Designing a minibinder against a GNAT family protein from Pedobacter

The target is a GNAT family protein from Pedobacter, and the sequence shown may be one domain of it.

Target sequence: MKTEIYLRPLTVEDATISSKWRNDPKIWVFTKFVSSGYITSEMERQWILDRINRENEKRFAICLKINNQYIGNIQLLNITTESAEFHLFIGERQFWGKGVGYCASILLLKYAFYNLDLNCIFLEVHADNLAAFSIYKKVGFKPITQSGNFIRMGIDAKSLKGITLTT

The binder is a 79-residue minibinder.

Starting binder sequence: MSKEEEKEKMIKRLLEIMREKDPEVADLFERYRKRKGEPKRDFLKLVVQTAFDLYIYAEDDLEESVEEFIKKARDFVNE

Folding the sequences together gives this model.
Amino acid sequence: MKTEIYLRPLTVEDATISSKWRNDPKIWVFTKFVSSGYITSEMERQWILDRINRENEKRFAICLKINNQYIGNIQLLNITTESAEFHLFIGERQFWGKGVGYCASILLLKYAFYNLDLNCIFLEVHADNLAAFSIYKKVGFKPITQSGNFIRMGIDAKSLKGITLTT
Amino acid sequence: MSKEEEKEKMIKRLLEIMREKDPEVADLFERYRKRKGEPKRDFLKLVVQTAFDLYIYAEDDLEESVEEFIKKARDFVNE
Repeated sequence: MKTEIYLRPLTVEDATISSKWRNDPKIWVFTKFVSSGYITSEMERQWILDRINRENEKRFAICLKINNQYIGNIQLLNITTESAEFHLFIGERQFWGKGVGYCASILLLKYAFYNLDLNCIFLEVHADNLAAFSIYKKVGFKPITQSGNFIRMGIDAKSLKGITLTT
Repeated sequence: MSKEEEKEKMIKRLLEIMREKDPEVADLFERYRKRKGEPKRDFLKLVVQTAFDLYIYAEDDLEESVEEFIKKARDFVNE
């Protein structure tokens, strides 16, 4: 049935799991992420510690409601008074194709528009990542421009109106 | 019917479902298919996975016959 999830703030203890995702190339095939080597749990812990202390970022763990399993990350970066950049990945690949991306996107956008009072949210998606592009389109993102293999998409607060997600 | 013919029929019906919901999504997948030339099995996996995210998990009212077909296609792909 539907995979029910919630968002919680990212913590440094999450590094034990997320470091494994950093080393999985299938998760990053459509991203600009480049690694110079194997990423240890301690390296990930230090990275998370640095990032969660940044005032212009809000980073969340995506967790399953049924067992609290941590399965991915979603975040707002470069937060201004008006806008932010949206990033999402599902680290546990068995949860791809199960509605997690759509639900997590809706939850984060509600936070961005209602809790942070932002007006617009932007993302970049690889043109060949058809699943992600299609999901973002269904969420309400619209394409703006394309630079190389990446499509910039945006959504404003008015576009989210009428979308209901049971909490 | 051969397995290759069955895959092609499933792809065509899934793309028709997508087109009914959003013609731009269907056009995107058809353009990708022409450009990449991937085997039918790999393309069918992509379309099925996307249909689950878009229609099984993200819609409140999906016609039961359409839901049954998408589930049948996933079972076929996962064999």

Nothing here is measured in a laboratory: the structures are computed, and each effect is called from how a structure prediction model rates the interface.

The first variant carries F29Y + Y32K, both in helix 2 of the binder. Applied to this binder, F29Y + Y32K is predicted to be detrimental to binding the target. In the parent sequence, F29 lies against target L130, and Y32 touches target D128 and L130. The model cannot place the variant reliably, so the new side chains have no dependable contacts to describe. A plausible reason is that lysine gives up the aromatic ring that Y32 offers to L130, although its charge could suit D128. The two mutations are made together, so neither can be blamed alone. The parent sequence stays as it was.

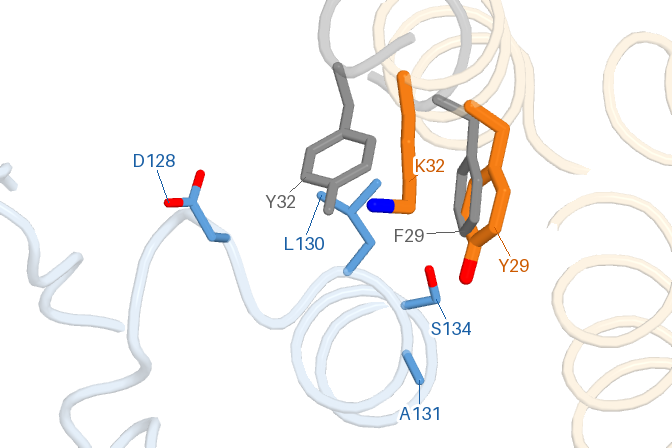
Close-up of F29Y + Y32K, with the old side chains in gray, the new ones in orange and target residues D128, L130, A131 and S134 in blue. Dashes in these pictures mark polar contacts in a single prediction; some don't hold up in repeat predictions, and the text doesn't count them.

The next variant combines L28Y in helix 2 with I56A in helix 3. After L28Y + I56A, the binder is predicted to bind much more loosely. L28 sits against target L130 and F133, a greasy patch, while I56 has no steady contact with the target. The variant's pose is too uncertain to read. Tyrosine is bulkier than leucine and carries a polar hydroxyl, so it may fit poorly at position 28, but the loss of bulk at position 56 could also contribute. The parent sequence is kept.

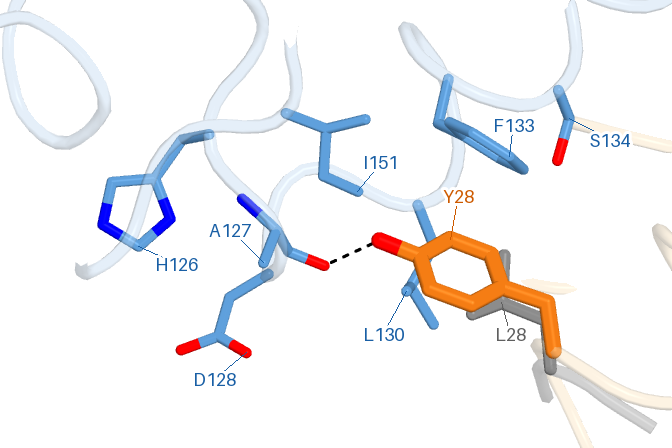
Close-up of L28Y, with target residues H126, A127, D128, L130, F133, S134 and I151.

E67I in helix 4 and E79Q in the loop at the end of the chain are tried next. Upon E67I + E79Q, the complex with the target is predicted to form more readily. Neither position touches the target steadily before or after the change, so any benefit must be indirect. The visible difference lies elsewhere: two acidic residues of the binder exchange partners. E59, which paired with target K138, now forms a salt bridge with target K2, and D60, which paired with K2, now does so with K138. This swap keeps the number of charge pairs the same and does not explain the gain. Both mutations are carried forward into the new parent sequence.

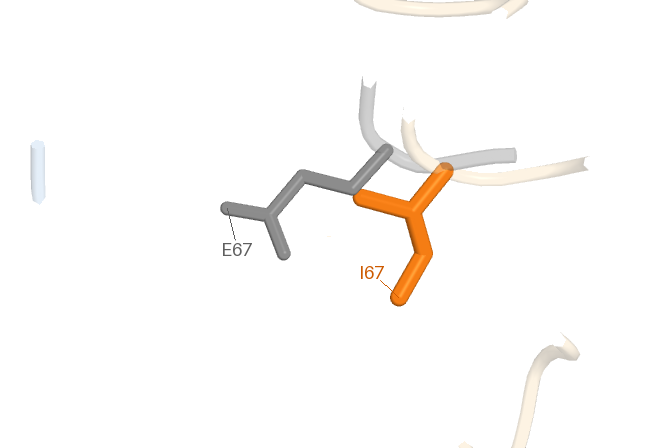
Close-up of E67I, where no target residue is close enough to be drawn.

The following variant has R35Y + K36Y in helix 2 and L46I in helix 3. The predicted grip of the R35Y + K36Y + L46I variant on the target loosens greatly. In the parent sequence, R35 and K36 both form salt bridges with target D128, and L46 lies against target L130. No trustworthy pose is found for the variant. The likely reason is charge: tyrosine is neutral at ordinary pH, so neither replacement can pair with the acidic D128 as arginine and lysine do. The share owed to L46I remains unknown. The parent sequence does not change.

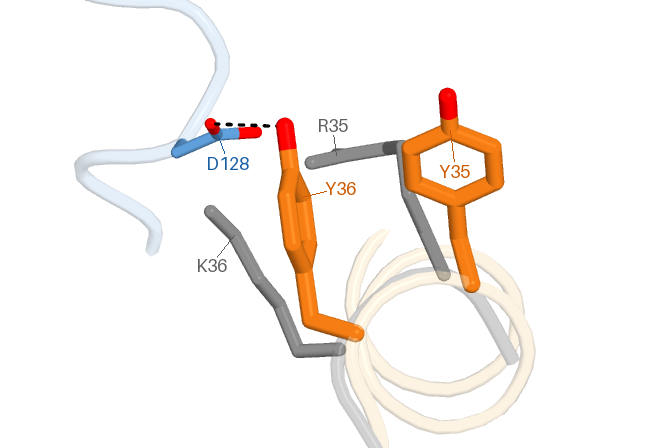
Close-up of R35Y + K36Y, with target residue D128.

Three more mutations are then combined: K36T in helix 2, D53R in helix 3 and D60N in the loop that follows. From what the model says, K36T + D53R + D60N likely diminishes binding severely. K36 pairs with target D128 and D60 with target K138. D53 rests against target G97 and I135, and its side chain hydrogen-bonds to the backbone of target K98 and G99. The variant's placement is unreliable. All three changes remove or reverse a charge, and the arginine also brings positive charge close to target K98, which may repel it. The individual costs cannot be separated, and the parent sequence is retained.

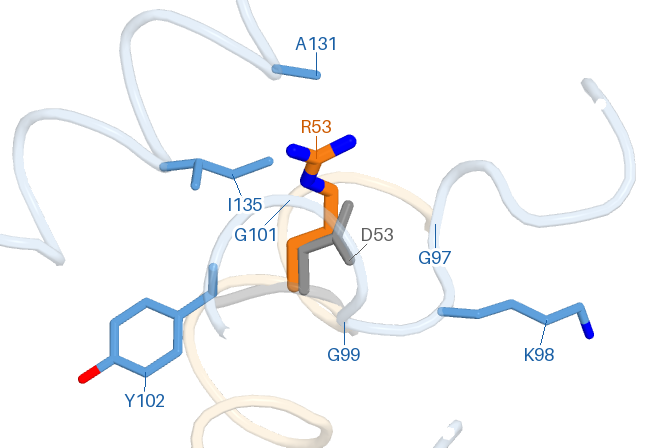
Close-up of D53R, with the variant laid onto the earlier design's pose and target residues G97, K98, G99, G101, Y102, A131 and I135.

Next come F29I + K36R in helix 2 and T50Y in helix 3. Once F29I + K36R + T50Y is made, the interaction with the target is, by prediction, badly undermined. F29 covers target L130, K36 pairs with target D128, and T50 makes only light contact with target A131 and S134. The model gives no pose worth interpreting. K36R keeps the positive charge, so loss of charge is not the obvious explanation here. Tyrosine is much larger than threonine and may crowd the small residues A131 and S134, but F29I also removes an aromatic ring. The parent sequence goes on unaltered.

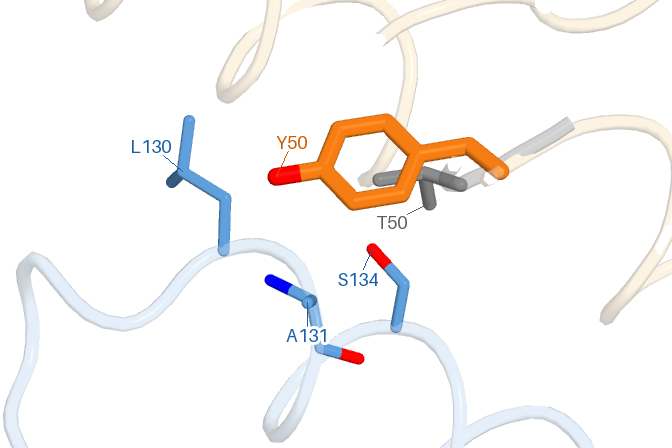
Close-up of T50Y, with target residues L130, A131 and S134.

L54F in helix 3 is now paired with E59D in the loop beyond it. Applied to this binder, L54F + E59D is predicted to be strongly detrimental to binding the target. L54 sits among target S134, I135 and K138, and its backbone hydrogen-bonds to K138. E59 forms a salt bridge with target K2. The variant has no well-defined pose. Aspartate keeps the acid but is shorter, and phenylalanine is larger than leucine, so either change of size could disturb the fit. The trial does not tell them apart, and the parent sequence stands.

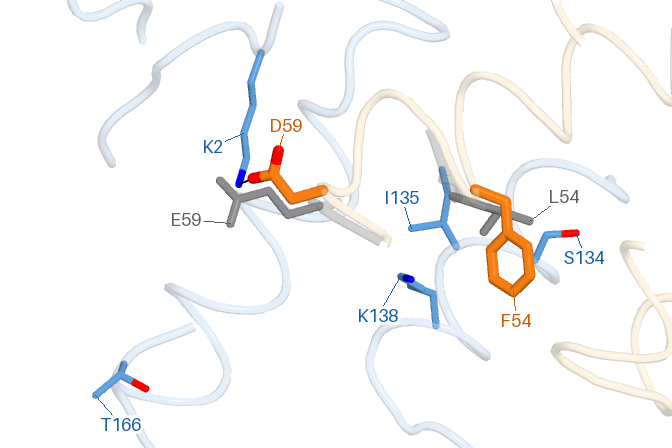
Close-up of L54F + E59D, with target residues K2, S134, I135, K138 and T166.

The next variant carries F29S in helix 2 and D60Y in the loop after helix 3. After F29S + D60Y, the binder is predicted to bind far more loosely. F29 meets target L130, and D60 forms a salt bridge with target K138. The predicted arrangement of the variant is too vague to use. Serine is small and polar, a poor substitute for an aromatic ring against leucine, and tyrosine lacks the negative charge that pairs with K138. Either loss may matter, and the parent sequence remains in place.

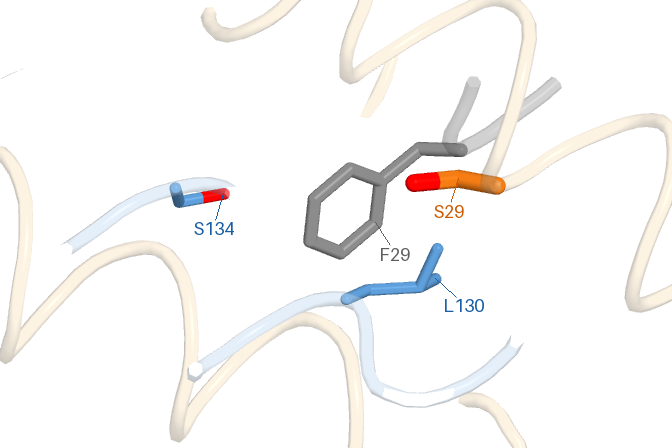
Close-up of F29S, with target residues L130 and S134.

E59N, in the same loop, is tested alone. Upon E59N, the complex with the target is predicted to form less readily. E59 has a salt bridge with target K2; the asparagine has only a slight contact with target T166. Losing the negative charge is the simplest explanation, because asparagine is similar in size but neutral. Two contacts farther away also disappear, L46 with target L130 and Y57 with target M1, so the effect may not be purely local. The parent sequence keeps its glutamate.

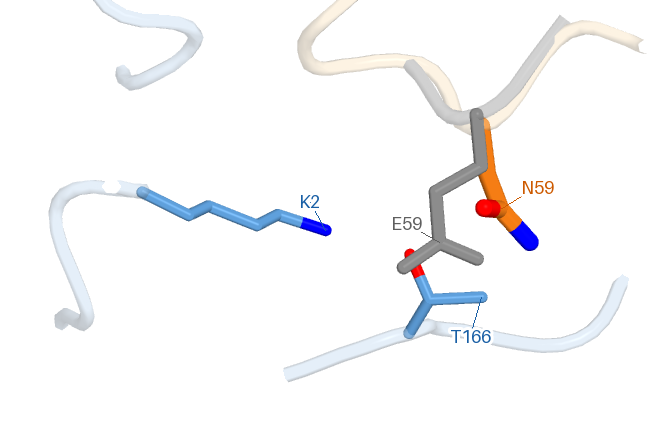
Close-up of E59N, with target residues K2 and T166.

Y32R in helix 2 and Y57F in helix 3 are then made together. The predicted grip of the Y32R + Y57F variant on the target loosens greatly. Y32 touches target D128 and L130, whereas R32 keeps only L130. F57 holds every contact of Y57, namely target M1, K2, G97, K98 and G99. Elsewhere, K36 loses its salt bridge with target D128 and L46 its contact with target L130. Replacing tyrosine with arginine adds a positive charge beside K36, and repulsion between the two may help unsettle that pairing. Still, Y57F also removes a hydroxyl, and its effect is not isolated. The parent sequence is unchanged.

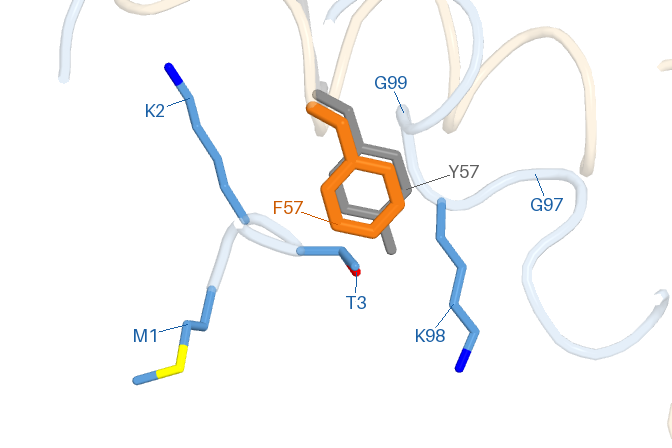
Close-up of Y57F, with target residues M1, K2, T3, G97, K98 and G99.

The next combination is K36L in helix 2 with E59L + D60E in the loop. From what the model says, K36L + E59L + D60E likely diminishes binding severely. All three parent residues form salt bridges: K36 with target D128, E59 with target K2 and D60 with target K138. The variant cannot be positioned with any certainty. Leucine carries no charge, so two of those pairings become impossible, which probably contributes to the loss. D60E keeps its charge, and its own effect is hidden by the others. The parent sequence is not replaced.

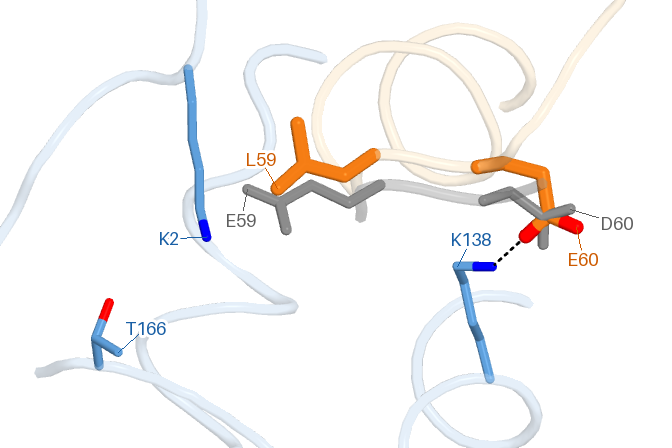
Close-up of E59L + D60E, with target residues K2, K138 and T166.

Y32F in helix 2 is next joined to Q49S in helix 3. Once Y32F + Q49S is made, the interaction with the target is predicted to be preserved about as in the parent sequence. F32 retains the contacts of Y32 with target D128 and L130, and S49 keeps the light contact that Q49 has with target G97. The ring survives while the hydroxyl goes, which suggests that the ring is the more useful part of Y32. With no gain to carry forward, the parent sequence retains Y32 and Q49.

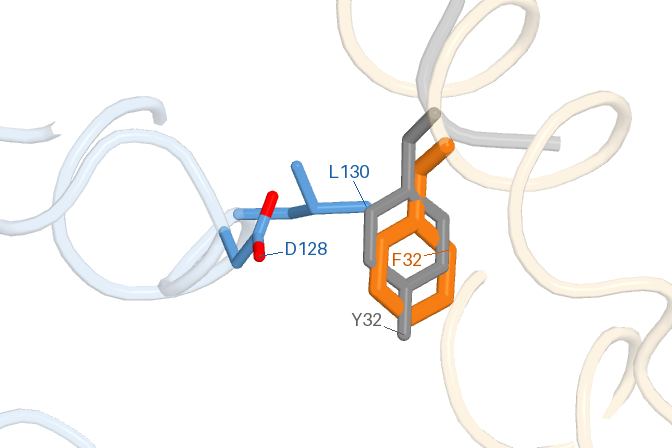
Close-up of Y32F, with target residues D128 and L130.

The following variant has Q49N in helix 3 and R74Y in helix 4. Applied to this binder, Q49N + R74Y is predicted to be strongly detrimental to binding the target. N49 still brushes target G97, and Y74 gains a slight contact with target G97 and K98, where R74 had none. At the same time, E24 loses its packing against target K137, and L28 and L46 both lose contact with target L130. A new contact therefore does not guarantee a better interface. The contacts do not show which mutation causes the distant losses, and the parent sequence is kept.

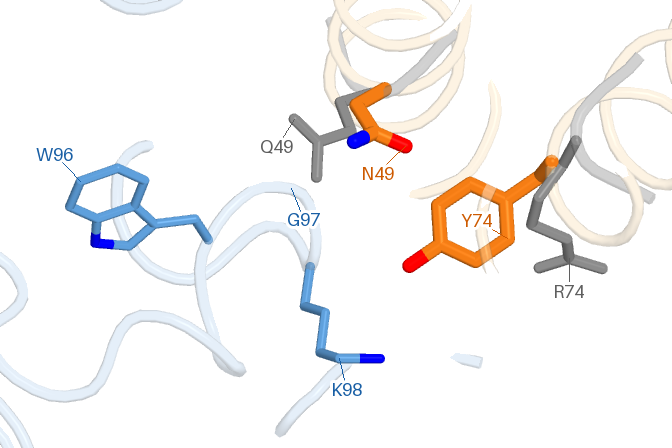
Close-up of Q49N + R74Y, with target residues W96, G97 and K98.

Q49A in helix 3 is now combined with D60E in the loop. After Q49A + D60E, the binder is predicted to bind more loosely. A49 still lightly meets target G97, and E60 still forms the salt bridge with target K138 that D60 made. The listed contacts are thus the same and do not explain the loss. The parent sequence keeps both original residues.

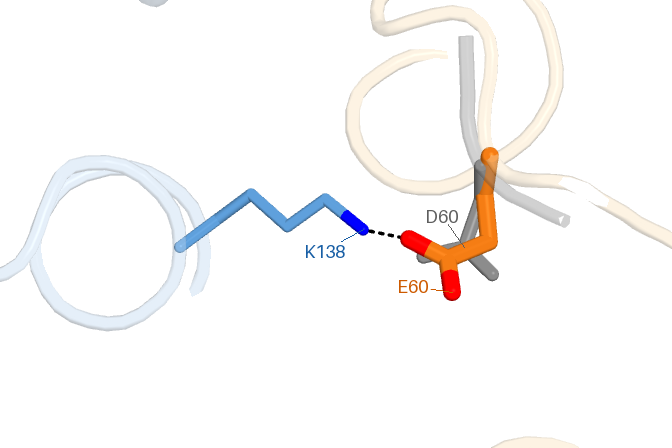
Close-up of D60E, with target residue K138.

E24R in helix 2 is tried by itself. Upon E24R, the complex with the target is predicted to form far less readily. E24 lies against target K137 and forms a salt bridge with it. The variant's pose is not dependable, but the chemistry is clear: the mutation replaces a negative charge with a positive one opposite a lysine, so attraction probably gives way to repulsion. As this is the only change, the loss belongs to position 24. The parent sequence retains E24.

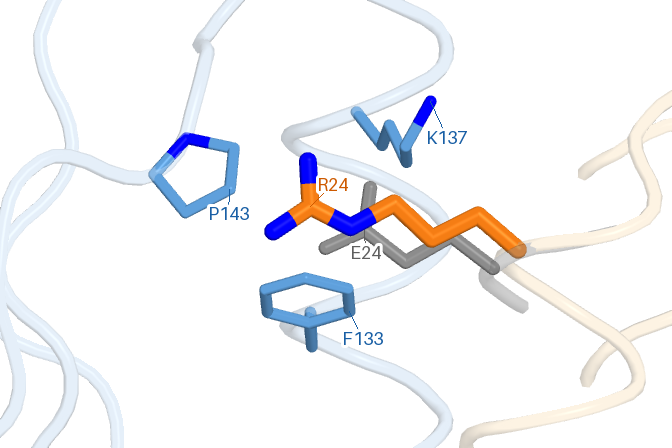
Close-up of E24R, with target residues F133, K137 and P143.

Three mutations follow, F52L + L54I in helix 3 and E59G in the loop. The predicted grip of the F52L + L54I + E59G variant on the target tightens. L52 keeps the faint contact of F52 with target G97. I54 keeps its predecessor's place against target S134, I135 and K138, along with the backbone hydrogen bond to K138. G59 has no side chain with which to hold target K2, so that salt bridge is lost. Contacts also shift elsewhere: Q49 now sits more firmly against target G97, T50 meets target A131, and D53 gains a hydrogen bond to the backbone of G97, while V25 loses target S134 and L28 and L46 lose target L130. The balance may favor the new set, but the contacts do not say which mutation is responsible. All three enter the new parent sequence.

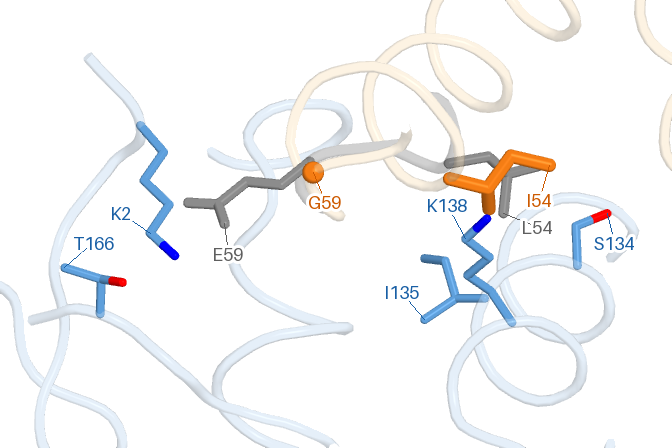
Close-up of L54I + E59G, with target residues K2, S134, I135, K138 and T166.

L28A, in helix 2, is then made alone. From what the model says, L28A likely enhances binding. In the current parent sequence L28 touches only target F133, and the smaller alanine still does. Nearby, V25 now reaches target S134 and K137, and the backbone of G59 gains a hydrogen bond to target K138. T50 loses target A131, and Y57 loses target K2. One reading is that the smaller side chain lets the helix settle better, even though a leucine-to-alanine change normally gives up greasy surface. The mutation is carried forward.

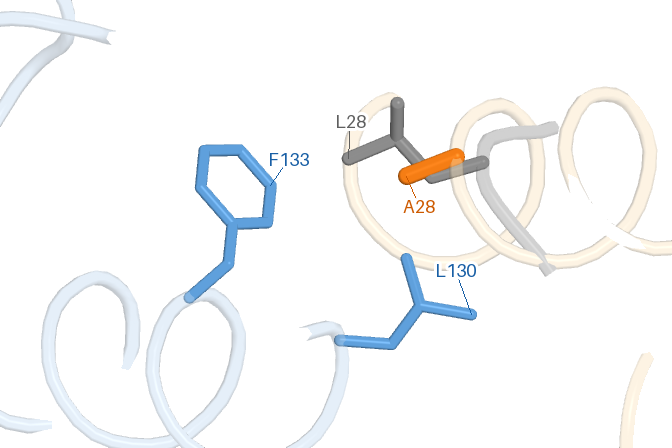
Close-up of L28A, with target residues L130 and F133.

Y32N, also in helix 2, is tested alone on this new parent sequence. Once Y32N is made, the interaction with the target is predicted to be undermined. Y32 touches target D128 and L130; N32 keeps only L130. K36 loses its salt bridge with target D128, and G59 its backbone hydrogen bond to target K138, although Y57 regains target K2. Asparagine is smaller and has no ring, which likely makes it a weaker partner for this site. The parent sequence keeps Y32.

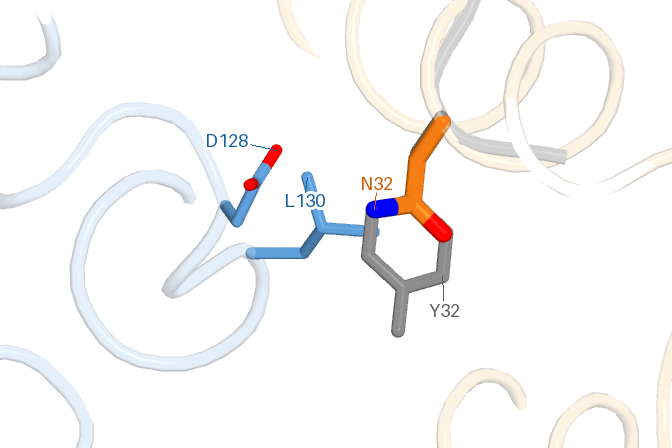
Close-up of Y32N, with target residues D128 and L130.

The best design overall is therefore the one completed by L28A. It combines E67I, E79Q, F52L, L54I, E59G and L28A, and it is predicted to bind far better than the starting sequence.

Final binder sequence: MSKEEEKEKMIKRLLEIMREKDPEVADAFERYRKRKGEPKRDFLKLVVQTALDIYIYAGDDLEESVIEFIKKARDFVNQ

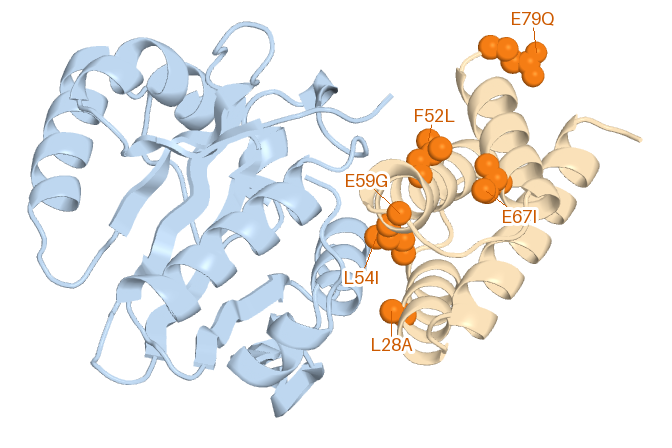
The whole final complex, with the target in pale blue, the binder in pale orange and the side chains that differ from the start as orange spheres.

Taken together, the predictions favor a binder that matches the target's charges and fits closely around its greasy residues. The clearest charge lesson is at position 24, where an acid faces target K137 and reversing its charge alone is predicted to be very costly. An acid at position 60 likewise faces target K138, and bases at positions 35 and 36 face target D128. Keeping these charges is prudent, but their replacements are tested only in company, and charge alone is not enough: K36R and D60E both appear in losing variants.

At position 32 the predictions favor an aromatic ring near target D128 and L130. Phenylalanine is tolerated alongside Q49S, asparagine alone is worse, and lysine and arginine appear only in losing combinations. Position 29 also seems to want its phenylalanine against L130, since tyrosine, isoleucine and serine all come with losses, though never alone. Position 28, beside target F133, favors a small side chain: alanine helps by itself, while the bulky tyrosine fails together with I56A.

In helix 3, D53 offers a side-chain hydrogen bond to the target backbone around G99, and an arginine there is best avoided, though it is tested only with other changes. Position 54 accepts isoleucine within an improved combination, whereas the larger phenylalanine appears in a poor one. Y57 spans target M1 and G97 to G99 and is sensibly left alone, as its one replacement is not isolated. Position 59 calls for more caution: asparagine alone is worse than glutamate, yet glycine belongs to an improved set, so a salt bridge with target K2 is not indispensable. Finally, E67I + E79Q shows that residues away from the interface can matter, and R74Y, tested with Q49N, warns that an added contact is no proof of a better binder.